# Changes to a nanobody against an ArsR/SmtB transcription factor

The target is a metalloregulator ArsR/SmtB family transcription factor from Actinomycetes.

Target sequence: MPEDDVFLALANPVRRRLLQLLAEGPRTAGDLADQFELSRPAVAEHLQVLRRAALVCDEPRGRQRHYHLTAEPLAQVGAW

Starting nanobody, numbered sequentially along the chain: QVQLVESGGGLVQPGGSLRLSCVDSRSNFRPLIRNWYRQAPGKERELVAALLLGGRTVYADSVKGRFTISRDNAKNTVYLQMRDLKPEDTAVYYCNLLISSRSGFEPWGQGTQVTVSS

In silico complex, binder last:
Amino acid sequence: MPEDDVFLALANPVRRRLLQLLAEGPRTAGDLADQFELSRPAVAEHLQVLRRAALVCDEPRGRQRHYHLTAEPLAQVGAW
Amino acid sequence: QVQLVESGGGLVQPGGSLRLSCVDSRSNFRPLIRNWYRQAPGKERELVAALLLGGRTVYADSVKGRFTISRDNAKNTVYLQMRDLKPEDTAVYYCNLLISSRSGFEPWGQGTQVTVSS
Repeated sequence: MPEDDVFLALANPVRRRLLQLLAEGPRTAGDLADQFELSRPAVAEHLQVLRRAALVCDEPRGRQRHYHLTAEPLAQVGAW
Repeated sequence: QVQLVESGGGLVQPGGSLRLSCVDSRSNFRPLIRNWYRQAPGKERELVAALLLGGRTVYADSVKGRFTISRDNAKNTVYLQMRDLKPEDTAVYYCNLLISSRSGFEPWGQGTQVTVSS
């Protein structure tokens, strides 16, 4: 996996905040934008950086995309 | 709340080694990502190393091959093993945990000074 993409993703406070929110459950870009004083396109750009780093995934559900944490790097809660 | 205590810094000659430790006094948190940052005088804080839940590690280019991040979950401790230290590694080193949060709370320690000087 591209290490530089993860490093870039984690260097930005907005993206760290997005990860904190997604750790609580899947959300749409609109739900995430409501938590920030940012436009939905701006949040979507941050989410694309997180997707490239393999930290989040998205899937369509009806007319909306739901974003969630990727199972491999972030979903292994309680791993020893 | 969460309290992080960094230790292990000090004065060392170029080429030397140090191991930094970061202890989280609250045992009920499971971090998503464990990080080490550093801040040199007059510069912005920069990410040095991160340890992801799956055990994957990432490093700044300037420290690859010289620094190793690790953890001991039984002790709630994150480590940064630093080898082949250089004067440009001189900084205050901060531990940081990314945790699940609706409020945006991101625990930080007070830092530990590393000085690399002959």

All structures and effects on binding are a prediction model's presumably reasonable guesses, not measurements.

## Trial 1: leucine in place of Arg56, arginine in place of Leu98

In the starting binder, our first baseline, Arg56 (CDR2) hydrogen-bonds to the backbone of target Pro2, and Leu98 (CDR3) rests against target Arg16, Leu19 and Gln20. The variant is predicted to bind far more weakly and is dropped. It has no reliable pose, but placing arginine beside target Arg16 plausibly trades packing for repulsion.

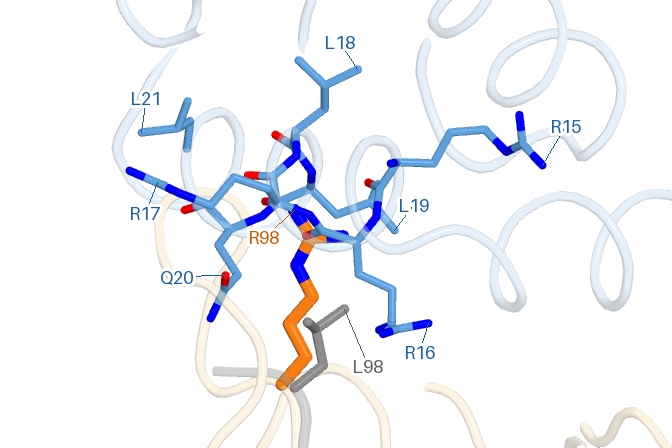
Arginine in place of Leu98, overlaid on the earlier pose near target Arg16, Leu19 and Gln20, with the old side chain gray, the new orange and the target blue. These views use one predicted model apiece and draw its polar contacts as dashes; the description keeps to bonds found in a majority of the models.

## Trial 2: aspartates in place of Leu52 and Arg56

In CDR2, Leu52 touches target Val6, while Arg56 bonds to target Pro2. The predicted effect is strongly negative, so the baseline stands. The pose is uncertain; possibly two carboxylates suit neither hydrophobic Val6 nor the target's nearby acidic residues.

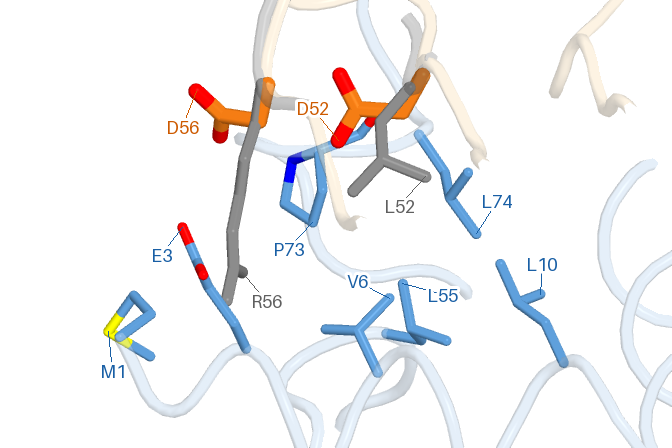
Aspartates in place of Leu52 and Arg56, overlaid on the earlier pose near target Glu3 and Val6.

## Trial 3: valine in place of Ile99

Ile99 (CDR3) hydrogen-bonds to target Gln20 through its backbone. Predicted binding is about the same, and isoleucine stays. Valine preserves the bond, as expected for a main-chain contact.

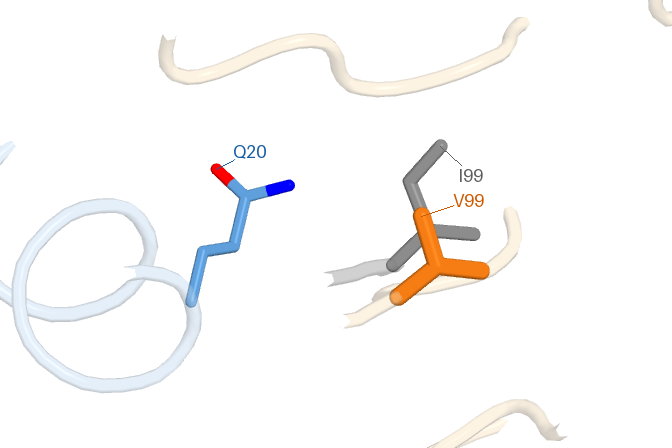
Valine in place of Ile99, beside target Gln20.

## Trial 4: tryptophan in place of Ser100, alanine in place of Arg102

Both CDR3 residues engage target Glu24, Ser100 by a hydrogen bond and Arg102 by a salt bridge, although Arg102 also approaches positively charged target Arg27. The modelled interaction gets weaker, and neither change is kept. No dependable pose emerges, but neither new side chain can replace the salt bridge, which may contribute.

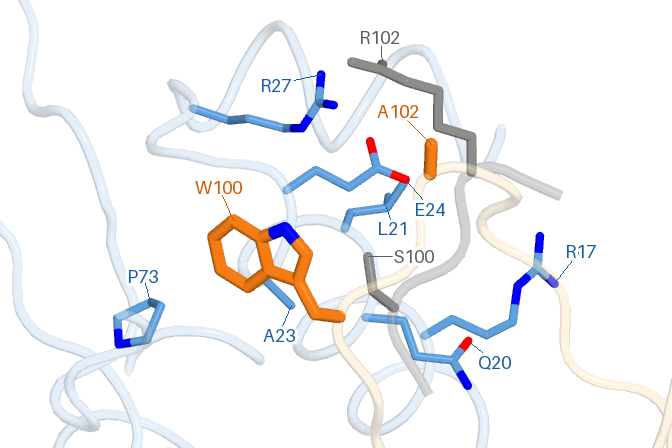
Tryptophan in place of Ser100 and alanine in place of Arg102, near target Glu24 and Arg27.

## Trial 5: arginine in place of Ser100

Here Ser100, the hydrogen-bond partner of target Glu24, changes alone. The predicted effect is neutral, so serine remains. Arginine only grazes target Ala23, suggesting that the hydrogen bond is dispensable.

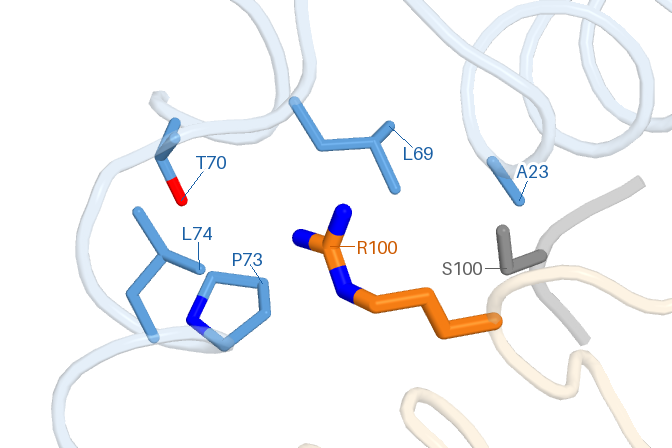
Arginine in place of Ser100 near target Ala23, with the old binder overlaid on the new pose.

## Trial 6: arginine in place of Leu32, aspartate in place of Gly54

Leu32 (CDR1) lies against target Ala23, and Gly54 (CDR2) brushes target Pro73 and Gln76. This is a poorer predicted binder and is set aside. Its placement is uncertain, though both new charges may be costly to bury.

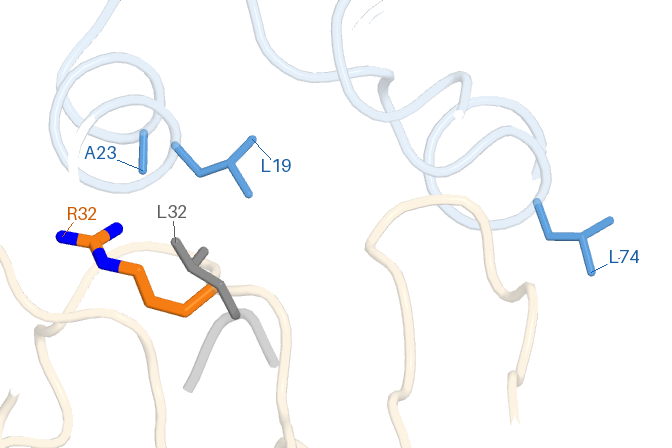
Arginine in place of Leu32, near target Leu19, Ala23 and Leu74.

## Trial 7: leucine in place of Phe105

The backbone of Phe105 (CDR3) hydrogen-bonds to target Gln20. Modelled binding holds steady, and phenylalanine stays. Leucine keeps the bond, which apparently needs no aromatic ring.

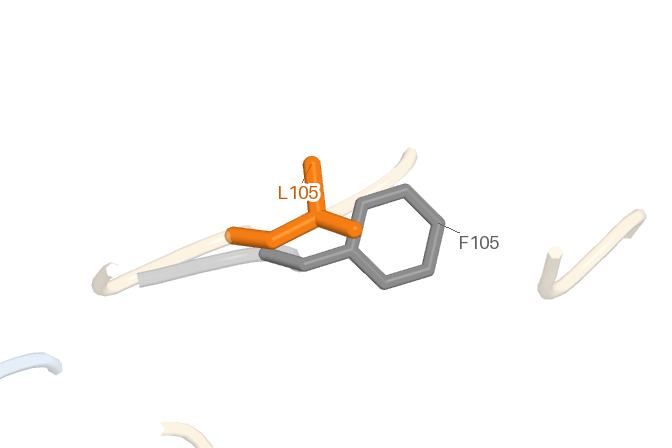
Leucine in place of Phe105, with no target residue close enough to draw.

## Trial 8: serine in place of Leu53

Leu53 (CDR2) leans on target Leu74 and Gln76. The variant is predicted to bind more tightly and becomes the baseline. Serine hydrogen-bonds to the target backbone at Leu74 and Ala75. Loops often expose unpaired backbone groups, which a small hydroxyl-bearing side chain probably satisfies here.

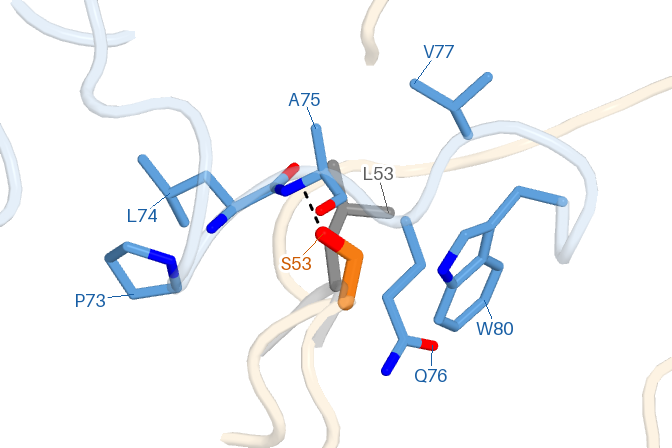
Serine in place of Leu53, near target Leu74, Ala75 and Gln76.

## Trial 9: histidine in place of Phe105

In this baseline, Phe105 only skims target Arg17 and Gln20. Predicted binding is essentially unchanged, so histidine is not adopted. Its backbone bonds to Gln20, and binder Ser100 gains contacts with target Ala23 and Glu24, yet these apparently add little.

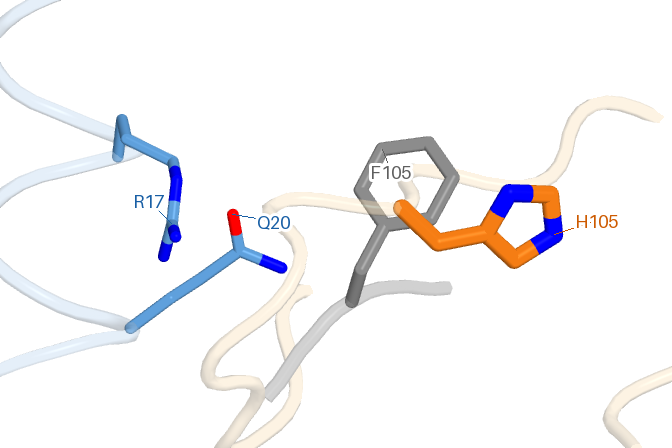
Histidine in place of Phe105, near target Arg17 and Gln20.

## Trial 10: tyrosine in place of Phe105

Phe105 again starts in glancing contact with target Arg17 and Gln20. The change is predicted to boost binding and is kept. Tyrosine's backbone bonds to Gln20, binder Ser100 bonds to target Glu24, and binder Tyr37 loses its packing against target Arg16. Histidine makes the same bonds possible, so these contacts do not explain the gain.

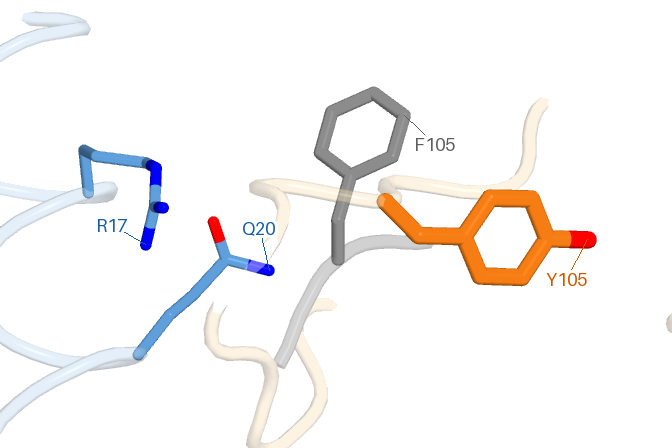
Tyrosine in place of Phe105, near target Arg17 and Gln20.

## Trial 11: threonine in place of Asn28, alanine in place of Ser100

Asn28 (CDR1) has no lasting target contact, while Ser100 bonds to target Glu24. The modelled interaction gets stronger, and both changes carry forward. Thr28 remains unengaged, whereas Ala100 settles against target Ala23. That small hydrophobic contact may help, but neither change is tested alone.

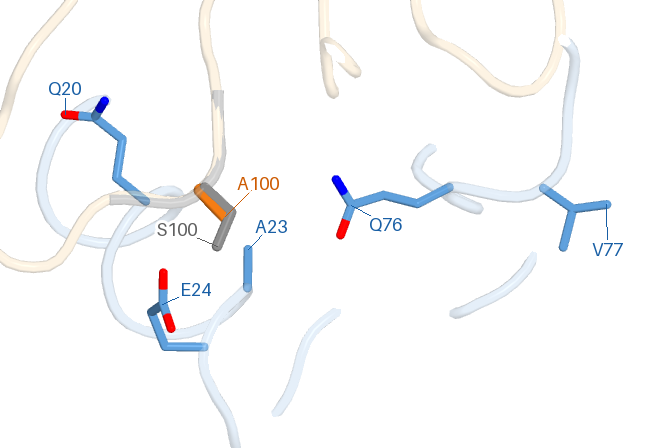
Alanine in place of Ser100, near target Ala23 and Glu24.

## Trial 12: glutamate in place of Ser103

Ser103 (CDR3) just reaches target Arg17. Predicted binding stays level, leaving the baseline in place. Glutamate also merely grazes Arg17, perhaps sitting too peripherally to form a salt bridge.

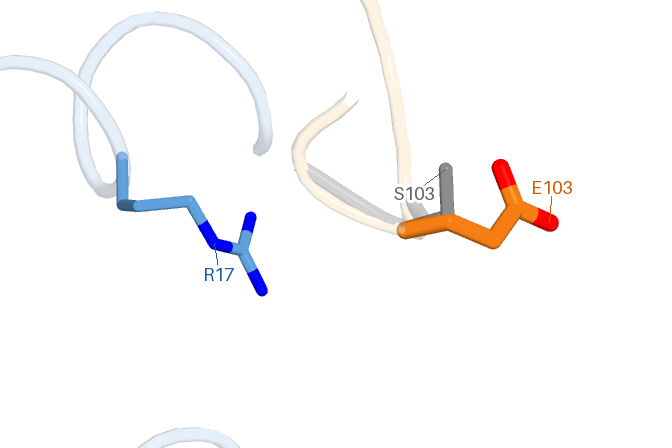
Glutamate in place of Ser103, near target Arg17.

## Trial 13: valine in place of Leu32

Leu32 now contacts target Ala23, Leu69 and Gln76. The change is predicted to diminish binding and is discarded. Valine retains only Leu69, although binder Ala100 gains contact with target Glu24. The shorter, beta-branched side chain probably fits this patch less well.

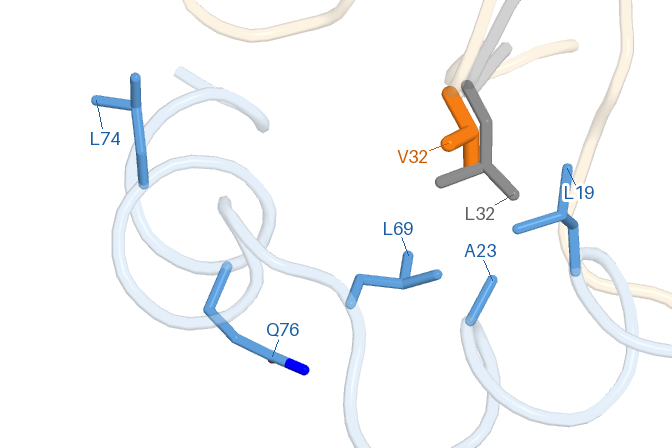
Valine in place of Leu32, near target Ala23, Leu69 and Gln76.

## Trial 14: isoleucine in place of Pro31, valine in place of Ile33

In CDR1, Pro31 makes no consistent contact, and Ile33 sits against target Leu10 and Leu74. The result is a better predicted binder and the new baseline. Ile31 brushes target Gln76, and Val33 keeps Leu10. Binder Leu32 gains target Leu19 and Leu74, while binder Arg30 bonds to the backbone of target Ala23. Together, the changes may let the loop seat more snugly.

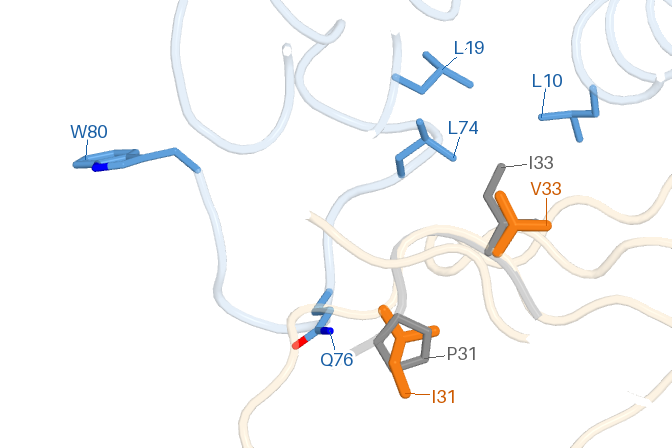
Isoleucine in place of Pro31 and valine in place of Ile33, near target Leu10, Leu74 and Gln76.

## Trial 15: isoleucine in place of Glu106

Glu106 (CDR3) forms a salt bridge with target Arg16. The modelled interaction gets much weaker, so glutamate stays. Isoleucine finds no stable partner, binder Leu32 loses target Leu19 and Leu74, and binder Ser101 loses its backbone bond to target Gln20. The salt bridge likely helps position the wider interface.

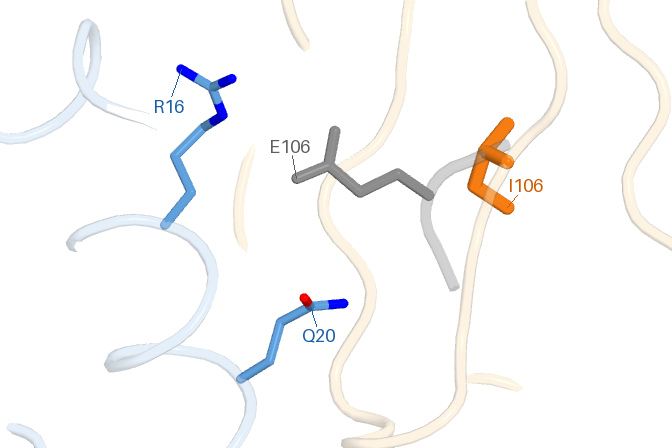
Isoleucine in place of Glu106, near target Arg16 and Gln20.

## Trial 16: isoleucine in place of Leu32, leucine in place of Ser53

Leu32 nestles against target Leu19, Ala23 and Leu74, and Ser53 bonds to the target backbone at Leu74 and Ala75. The predicted effect is negative, and the baseline holds. Ile32 exchanges target Leu74 for Leu69, and Leu53 only skims target Leu69 and Glu72. Among other shifts, binder Tyr37 loses its bond to target Arg16. Removing the hydroxyl probably contributes, consistent with trial 8.

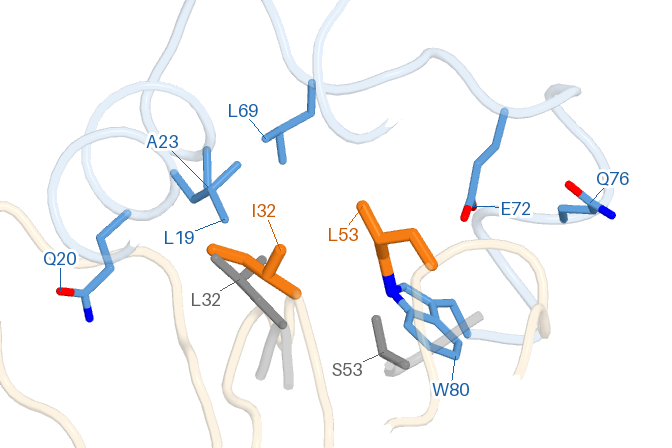
Isoleucine in place of Leu32 and leucine in place of Ser53, near target Leu19, Leu69 and Glu72.

## Trial 17: valine in place of Leu98, tyrosine in place of Ser101

In CDR3, Leu98 contacts target Arg16, Leu19 and Gln20, while Ser101's backbone bonds to target Gln20 and Glu24. This much poorer predicted binder is dropped. Val98 no longer reaches Leu19, and Tyr101 loses both bonds. Short reach at 98, excess bulk at 101, or both could be responsible.

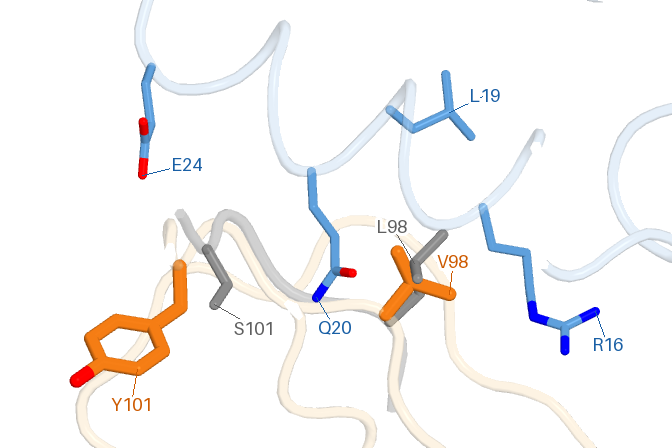
Valine in place of Leu98 and tyrosine in place of Ser101, near target Leu19, Gln20 and Glu24.

## Trial 18: isoleucine in place of Leu32, leucine in place of Gly54

Leu32 touches target Leu19, Ala23 and Leu74, and Gly54 shares a backbone hydrogen bond with target Pro73. The variant is predicted to bind more weakly and is not kept. Ile32 trades target Leu74 for Gln20 and Leu69, while Leu54 loses the bond and meets target Ala71. Other contacts shift much as in trial 16, so the shared isoleucine may matter, as may losing glycine's flexibility.

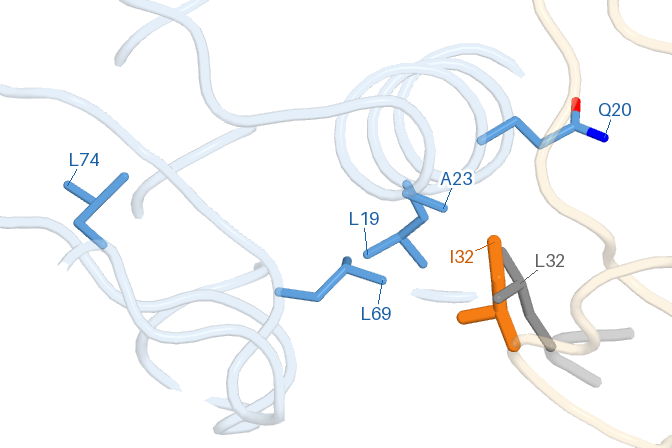
Isoleucine in place of Leu32, near target Leu19, Leu69 and Leu74.

## The final design

The best design comes from trial 14 and is predicted to bind far more tightly than the start, with a confidently modelled interface. Its new residues are Thr28, Ile31, Val33, Ser53, Ala100 and Tyr105.

Final sequence: QVQLVESGGGLVQPGGSLRLSCVDSRSTFRILVRNWYRQAPGKERELVAALLSGGRTVYADSVKGRFTISRDNAKNTVYLQMRDLKPEDTAVYYCNLLIASRSGYEPWGQGTQVTVSS

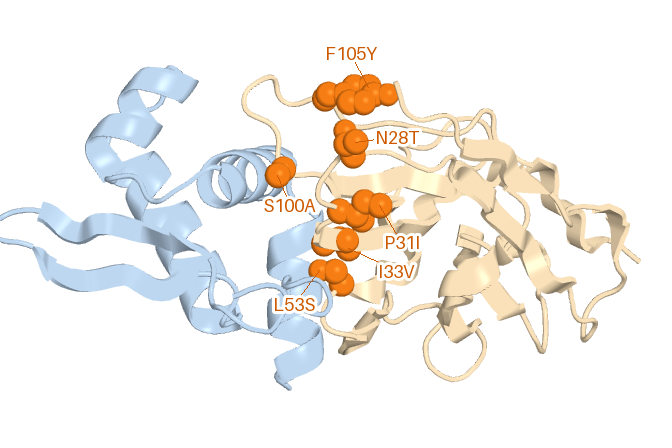
The final complex, with the target pale blue, the binder pale orange and the changed side chains as orange spheres.

## What this target wants from a binder

The predictions favor a CDR3 fitted closely to the target helix around Arg16 to Glu24. Acidic binder Glu106 pairs with Arg16, hydrophobic Leu98 packs alongside, and the backbones of binder residues 99, 101 and 105 bond to target Gln20. Small side chains fit at 100 and 101, and tyrosine does best of those tried at 105.

They also favor hydrophobic cover: binder Leu32 on target Leu19, Ala23 and Leu74, and binder Val33, Leu47, Leu52 and Val58 over target Val6, Phe7 and Leu10. Small binder residues Ser53 and Gly54 supply hydrogen bonds to the target's loop backbone from Pro73 to Ala75.

In the binder, the predictions argue against losing the charge at 106, returning to leucine at 53, or using beta-branched residues at 32. Paired changes suggest, less certainly, avoiding new charges at 32, 52, 54 and 98, and bulk at 54 and 101.